Engineer: The target is a sugar phosphate isomerase/epimerase from Bacillota.

Target sequence: MQVGASSSCFFPLVTEKSLDNVLSLGFKQTEVFFNTSSELEEPFVKQLRKNTDDHGAKVLSVHPFSSALESNCIFAEYERRYDDFISLYQKHFHAAALLGAKNVVIHGSVAVQKRNMSEEFYFDRFASLVELGKKEGVNVCQENVVRFRSQSVDFLKRMRDYLGDDFHMVFDVKQAIRSGYDPFYVADEFKNEITHIHLSDNTPEVDCMPPGRGTFDFKRLFQMMNDADYKGGYVIEIYSKGYDVMNELAFSKQYLDSIKL

Starting minibinder: MPNVLRLRSEEENAYLYARREGDRFVAVDPGVALTRDELEEVADLILDEADEVRLELADDEADVPKEPADLPRVRDIDEARERVRGFVE

The predicted pose of the binder on its target:
């Protein structure tokens, strides 16, 4: 199974060097995690695109650096914060388009908020992002994220019902586990709406491990998504506690490449 | 009293860069003013998902490492939480 890796695996290394490392390992698919607003400027983004083109690689998705602020700025009632954050996200959508990426990752709002905005308010705000993404040819995707409203399968089902064909999901294996779900249950429920997947391995005691270091059944996931005619990609999303990330991603790539359906 | 906070999870793609401005705080990128409660909520989100974090508290932006890789590691999450609570207060 040919998989990609996220540039975020090398954080806190700067974005362009992180991408260089992913490409040097031979990954032909990636996700770009932007680390600051200045990296959204067209000359910088075009240089990233040139680097991926030079390696024959595709950028599948873009991940914003501002995800922790989405709850207070996009999914809250202060309209001028919303307007300003929408402008920032339009730059992310445009950067995704320049990279040839089809997906942008959204975390959304925290599950427990002091302001208690309704689900309908959330869905309407999300729908506005979706419409802006369409202007750039990108999917604005809800990720399942622990401690966010999106940790809940029931919430995601209601969101899907509300948004219809505009609902797209990033499925993250570790987030499903952290949220108390069987990840195969979550993937099966949303297999027709998932457009991008974040991979990591786990044991019962530890999550967010390099694929091949735990016991997660990647073959089962790949088969399930293949049976659903999944057209998206898979991106390893782990983070280093040191400089060994190169070796661990190289190992994980070989491990996942060896899985046959 | 430190005026600048940088906090990043080692296990997640979540970080907070904030500056104290009087009785409120500014998330630096993008520039948005936050209440104490909003800043604490974001910080707790990062701290609640990590075994360790990178954390820097400084009096001035010039004293904060420019590269995220140079931010000090804090392996004791309870210590990190207490330091962040002190910044928020």
């Amino acid at each position: 199974m040919q998989v990609g890796a996220s540039s975020s695996c090398f954080f806190p290394l700067v974005t362009e060097k992180s991408l260089d490392n992913v490409l040097s390992l031979g990954f032909k698919q990636t996700e770009v995690f932007f680390n600051t607003s200045s990296e959204l400027e067209e000359p910088f983004v075009k240089q990233l695109r040139k680097n991926t083109d030079d390696h024959g690689a595709k950028v599948l998705s873009v991940h914003p650096f501002s995800s922790a602020l989405e709850s207070n700025c996009i999914f809250a009632e202060y309209e001028r914060r919303y307007d300003d954050f929408i402008s920032l996200y339009q730059k992310h959508f445009h950067a995704a388009a320049l990279l040839g990426a089809k997906n942008v990752v959204i975390h959304g709002s925290v599950a427990v908020q002091k302001r208690n905005m309704s689900e309908e308010f959330y869905f309407d705000r999300f729908a506005s992002l979706v419409e802006l993404g369409k202007k750039e040819g990108v999917n604005v995707c809800q990720e399942n994220v622990v401690r966010f409203r999106s940790q809940s399968v029931d919430f995601l089902k209601r969101m899907r019902d509300y948004l219809g064909d505009d609902f797209h999901m990033v499925f993250d294996v570790k987030q499903a586990i952290r949220s108390g779900y069987d990840p195969f249950y979550v993937a099966d429920e949303f297999k027709n709406e998932i457009t991008h997947i974040h991979l990591s391995d786990n044991t019962p005691e530890v999550d967010c491990m390099p694929p091949g270091r735990g016991t997660f059944d990647f073959k089962r996931l790949f088969q399930m998504m293949n049976d659903a005619d999944y057209k998206g990609g898979y991106v390893i999303e782990i983070y280093s506690k040191g400089y060994d990330v190169m070796n661990e991603l190289a190992f994980s790539k070989q491990y996942l490449d060896s899985i046959k359906l | 009293m430190p005026n600048v906070l940088r906090l990043r999870s080692e296990e997640e793609n979540a970080y907070l860069y904030a500056r104290r401005e009087g009785d409120r705080f500014v998330a630096v990128d993008p520039g948005v003013a936050l209440t104490r409660d909003e800043l604490e909520e974001v910080a707790d989100l990062i701290l609640d998902e990590a075994d360790e974090v990178r954390l820097e508290l400084a009096d001035d932006e010039a004293d904060v490492p420019k590269e995220p890789a140079d931010l000090p590691r804090v392996r004791d999450i309870d210590e990190a939480r207490e330091r962040v609570r002190g910044f928020v207060e």

Analyst: All structures and binding outcomes here are computed predictions, not measurements.

Engineer: With the starting design as the template, what does E11V do?

Analyst: Predicted binding is unchanged. The binder's loop residue Glu11 has a salt bridge to target Lys241 and a backbone hydrogen bond to target Tyr239. Valine loses both and simply rests against the tyrosine, so those polar links seem dispensable. The template stays.

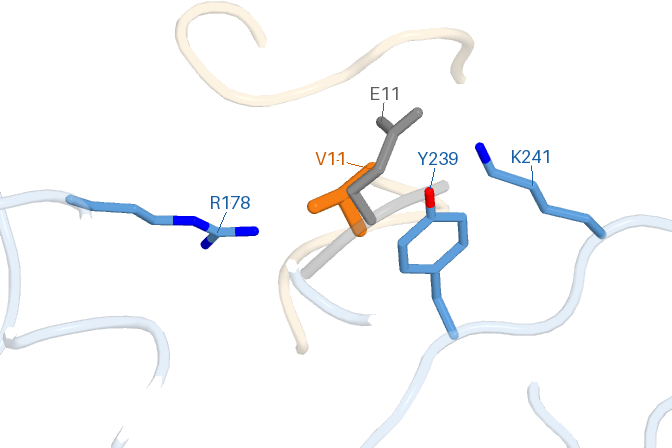
E11V, with the old side chain in gray, the new one in orange, and target Arg178, Tyr239 and Lys241 in blue. Throughout, dashed lines are the polar contacts of just the one model drawn; the text counts only contacts that most of the models share.

Engineer: What about N13L/E49D?

Analyst: It ranks about level and is not kept. In the binder's loop, Asn13 hydrogen-bonds to target Ser8 and touches Phe33, while leucine trades the bond for wider contact that adds target Phe11 and Tyr239. On the binder's first helix, Asp49 leaves target Val146 for a salt bridge with Arg147.

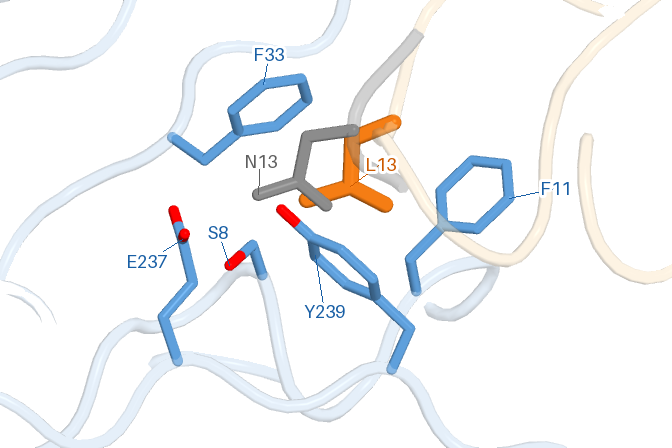
N13L among target Ser8, Phe11, Phe33 and Tyr239.

Engineer: And P30I?

Analyst: Predicted binding is reduced. The binder's loop residue Pro30 sits against target Phe85 and Leu88, and with isoleucine the binder cannot be placed reliably. Both side chains are nonpolar, so proline's shape or backbone restraint probably matters. Pro30 stays.

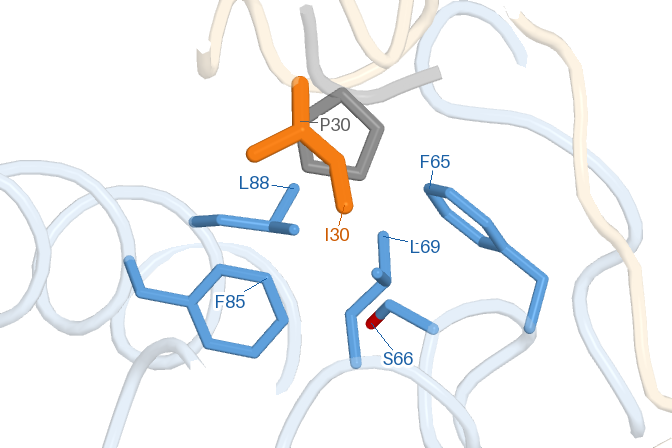
P30I with target Phe65, Leu69, Phe85 and Leu88.

Engineer: How does D29S fare?

Analyst: It ranks lower and is dropped. The binder's Asp29, in the same loop, hydrogen-bonds to target Thr36 and to both the side chain and backbone of Ser37, and touches Phe65. Serine yields no dependable binding arrangement, perhaps because a short, neutral hydroxyl cannot replace a carboxylate in that network.

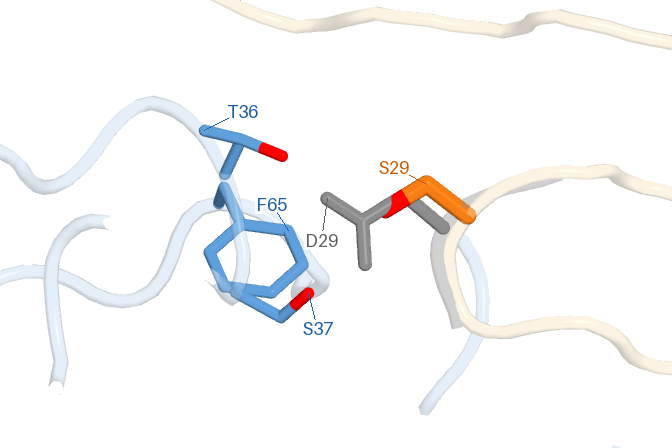
D29S beside target Thr36, Ser37 and Phe65.

Engineer: What happens with E11N/V42I?

Analyst: Predicted affinity holds steady, and the template stands. Like valine, binder Asn11 gives up target Lys241 and leans on Tyr239. On the binder's helix, Ile42 meets target Leu69 as Val42 does, so the extra carbon finds no new partner.

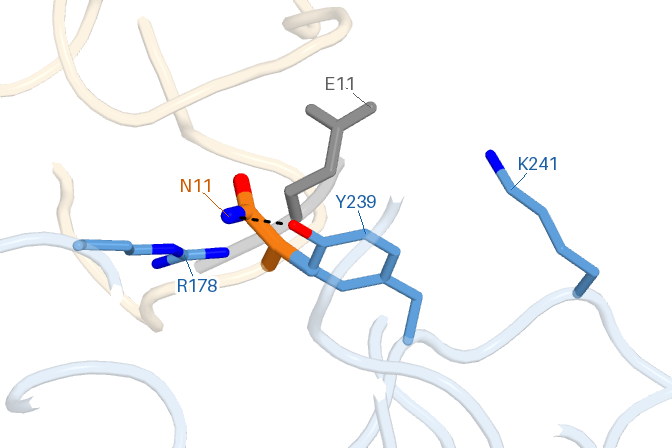
E11N near target Arg178, Tyr239 and Lys241.

Engineer: And R73Y?

Analyst: It ranks about the same. The binder's loop residue Arg73 has no stable contact, and tyrosine only grazes target Lys241, suggesting a peripheral position. Arginine stays.

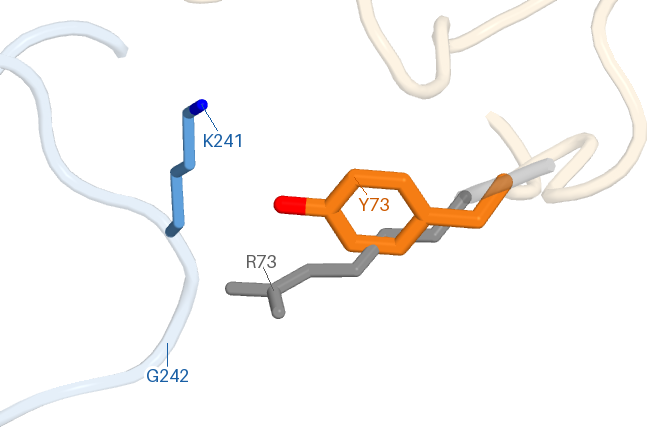
R73Y with target Lys241 and Gly242.

Engineer: The next round is L45E/D48W. How does it compare?

Analyst: Predicted binding is unchanged, so neither helix mutation is kept. Binder Leu45 lies against target Val110 and Phe148. Glutamate retains Val110 and exchanges Phe148 for a salt bridge with target Arg147, which may compensate. Binder Trp48 touches Arg147, as the aspartate does.

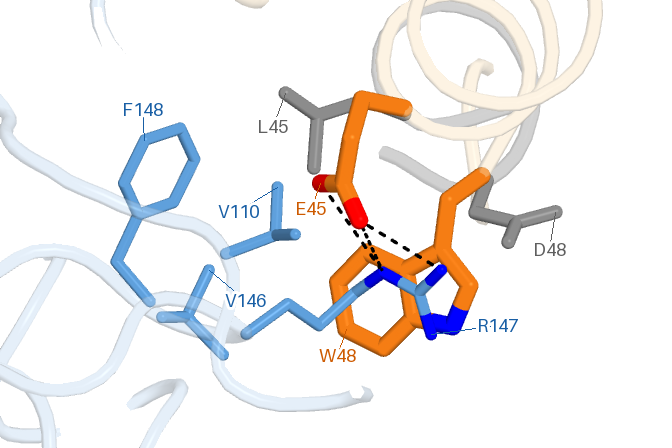
L45E/D48W with target Val110, Val146, Arg147 and Phe148.

Engineer: What does N13P do?

Analyst: It ranks far higher and becomes the template. Binder Pro13 replaces asparagine's hydrogen bond with a ring nestled among target Ser8, Phe11, Phe33 and Tyr239. Leucine reaches the same residues without a gain, albeit alongside E49D, so proline's advantage may lie in stiffening the loop. Elsewhere, binder Glu12 gains contact with target Tyr239, and binder Glu49 forms a salt bridge with target Arg178.

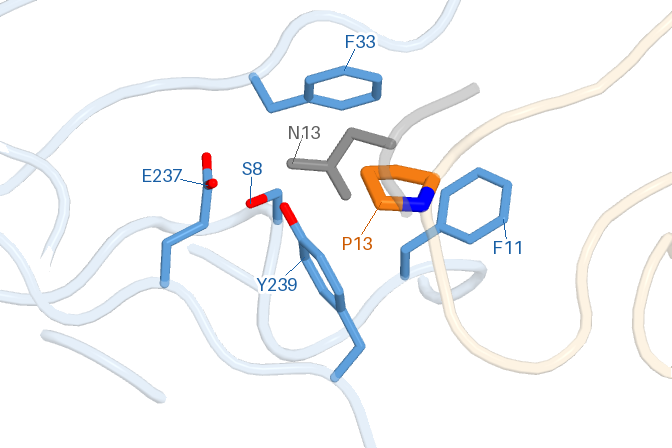
N13P among target Ser8, Phe11, Phe33 and Tyr239.

Engineer: And E10L/D48R on that template?

Analyst: The modelled interface deteriorates, and the pair is dropped. Binder Glu10, in the loop, loses its salt bridge with target Lys241. Binder Asp48 pairs with target Arg147 in this template, and arginine puts a like charge there instead. Either change could be responsible.

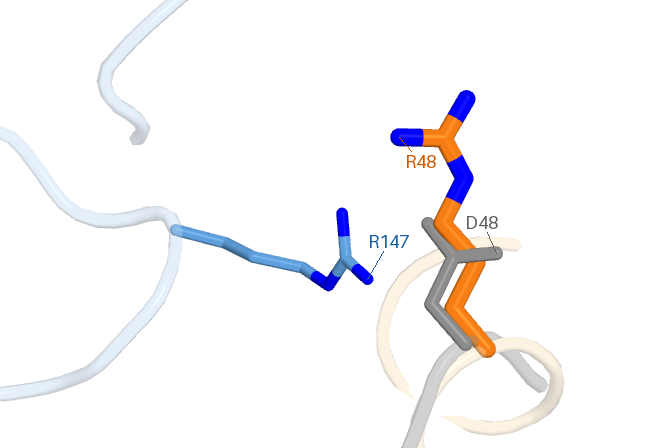
D48R beside target Arg147.

Engineer: What about L45I/E49Q?

Analyst: Predicted affinity is similar, so the template stays. Binder Ile45 keeps target Val110 and Phe148 and adds Ala68. Binder Gln49 swaps salt bridges with target Arg147 and Arg178 for a hydrogen bond to the backbone of Val146. The gains and losses may cancel.

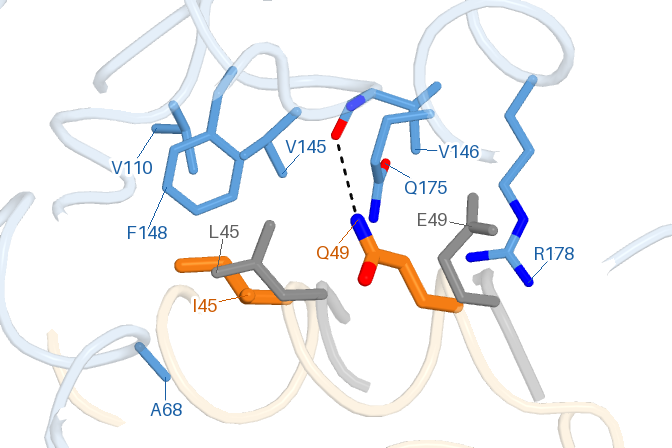
L45I/E49Q with target Ala68, Val110, Val146, Phe148 and Arg178.

Engineer: How does V42L/D48L rank?

Analyst: About level, and it is not carried forward. Binder Leu42 reaches target Ala68 as well as Leu69, while binder Leu48 forfeits the salt bridge and only brushes target Arg147. That bridge appears optional.

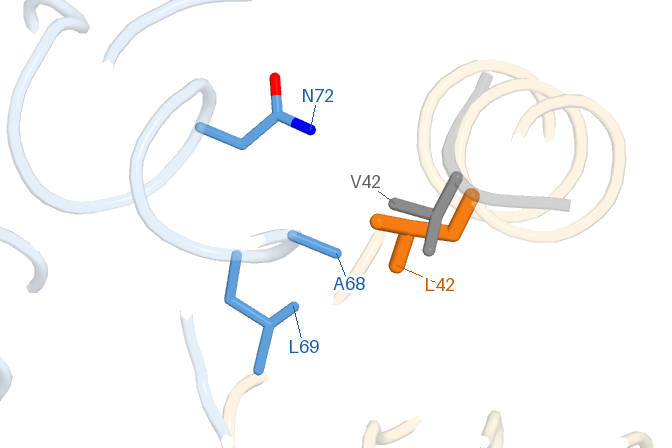
V42L near target Ala68, Leu69 and Asn72.

Engineer: And R8V/Y15Q?

Analyst: This is a better predicted binder and the new template. On the binder's first strand, Val8 keeps arginine's contact with target Phe11 but not with Pro12. On its second, Gln15 preserves tyrosine's hydrogen bond to the backbone of target Asn35 but leaves Phe11. Binder Glu10 and Ala69 now touch target Pro12. These contacts do not clearly explain the gain, and neither mutation can be credited alone.

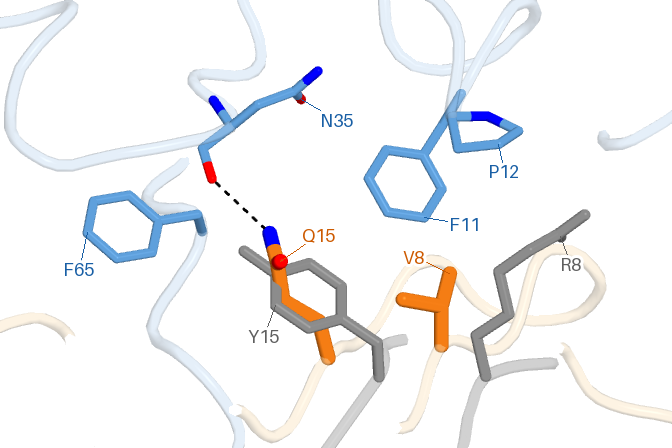
R8V/Y15Q with target Phe11, Pro12, Asn35 and Phe65.

Engineer: What comes of E12L/L34F?

Analyst: Predicted affinity is lower, so both are dropped. In the binder's loop, Leu12 loses glutamate's salt bridge with target Arg178 and most of its contact with Tyr239. On the binder's fourth strand, Phe34 settles against target Leu69 and Cys73, which leucine hardly reaches. The lost charge pair is a plausible cause, but this round does not isolate it.

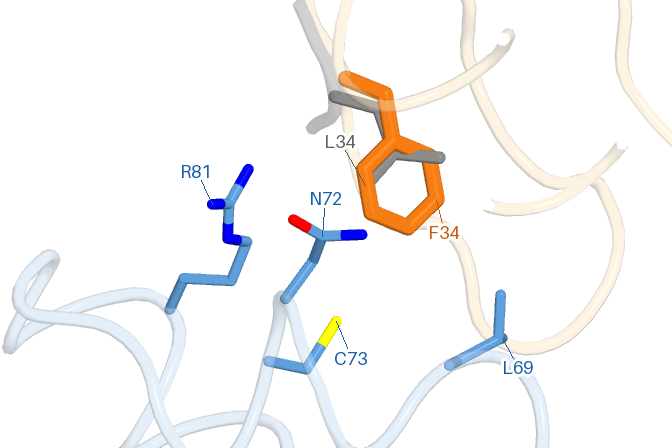
L34F with target Leu69, Asn72, Cys73 and Arg81.

Engineer: And V8A/E38I?

Analyst: Predicted binding is unchanged, as is the template. Binder Ala8 no longer reaches target Phe11. On the binder's helix, Ile38 still touches target Asn72 and lies against Arg81 in place of glutamate's salt bridge, so nonpolar contact may substitute there.

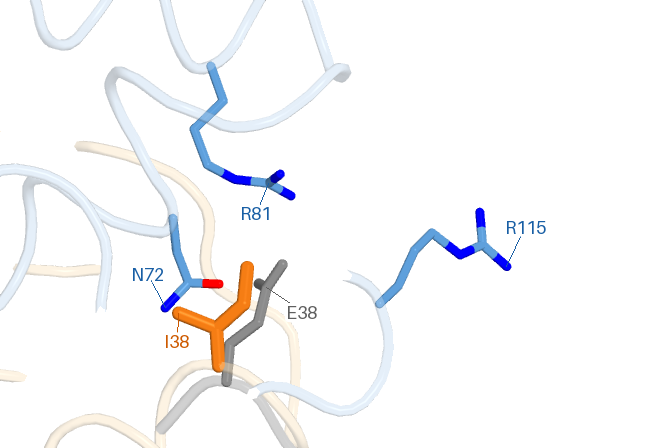
E38I near target Asn72, Arg81 and Arg115.

Engineer: What about A27V/D37A?

Analyst: The modelled interface improves, making this the template. On the binder's third strand, Val27 meets target Leu69 as alanine does, and its larger nonpolar surface may cover the leucine better. Binder position 37, on the helix, has no stable contact before or after. The valine explanation remains an inference, since D37A could act indirectly, alanine being a good helix former.

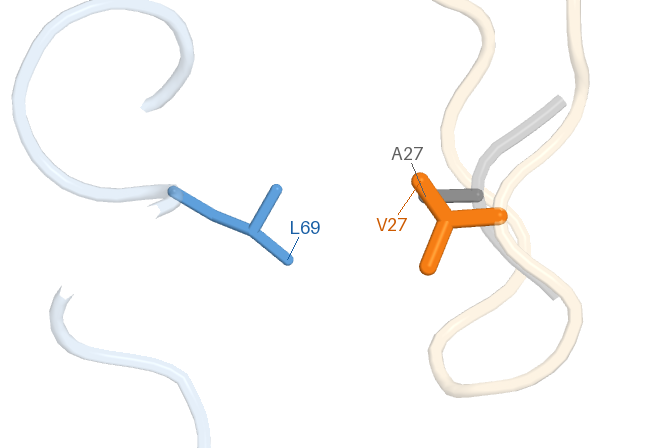
A27V beside target Leu69.

Engineer: How does D29K/E38N fare?

Analyst: It is a far poorer predicted binder and is dropped. Binder Lys29 cannot accept aspartate's hydrogen bonds from target Ser37 and only skims that site. Binder Asn38 gains a hydrogen bond to target Asn72 but loses salt bridges with Arg81 and Arg115. Given D29S and the tolerated pair containing E38I, losing binder Asp29 is the likelier cause.

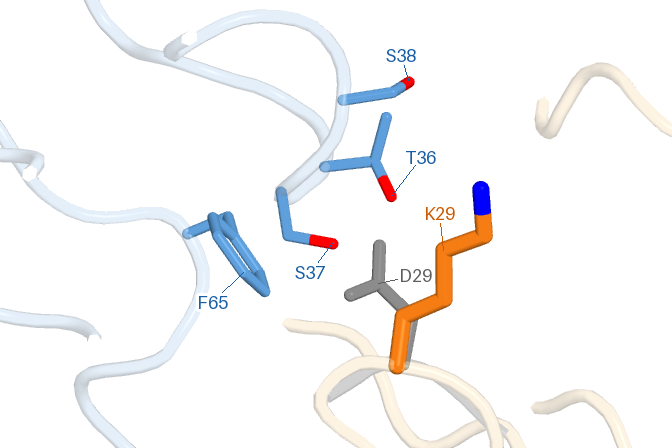
D29K with target Thr36, Ser37, Ser38 and Phe65.

Engineer: Which design ranks highest overall?

Analyst: The one carrying R8V/N13P/Y15Q/A27V/D37A, whose predicted binding is far better than the start's.

Its sequence: MPNVLRLVSEEEPAQLYARREGDRFVVVDPGVALTRAELEEVADLILDEADEVRLELADDEADVPKEPADLPRVRDIDEARERVRGFVE

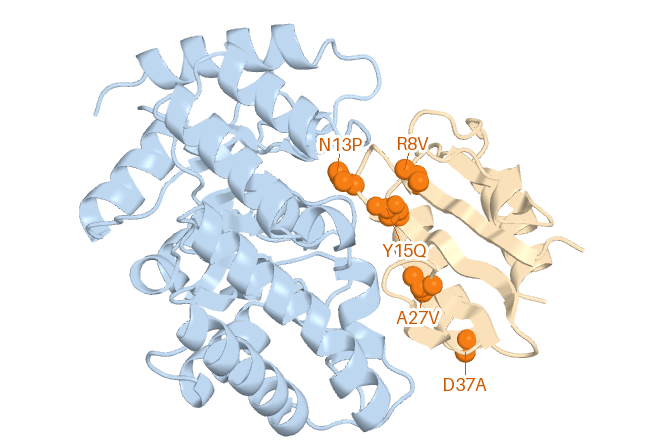
The final complex, with the target pale blue, the binder pale orange, and side chains that differ from the start as orange spheres.

Engineer: What does this target want from a binder?

Analyst: The predictions favor compact, rigid residues against its aromatic patches: binder Pro13 at target Phe11, Phe33 and Tyr239, and binder Pro30 at target Phe85 and Leu88. They also favor a short hydrogen-bond acceptor, binder Asp29, facing target Ser37.

On the less direct evidence of paired mutations, they favor binder Val27 against target Leu69 together with binder Ala37, binder Val8 and Gln15 by target Phe11 and Asn35, and an acidic binder residue 12 near target Arg178. Binder positions 11, 42, 45, 49 and 73 tolerate the substitutions tried.

They argue against replacing binder Asp29 or Pro30 and, more tentatively, against removing the charges of binder Glu10 and Glu12, enlarging binder Leu34, or placing a positive charge beside target Arg147. Added contacts alone often leave predicted binding unchanged.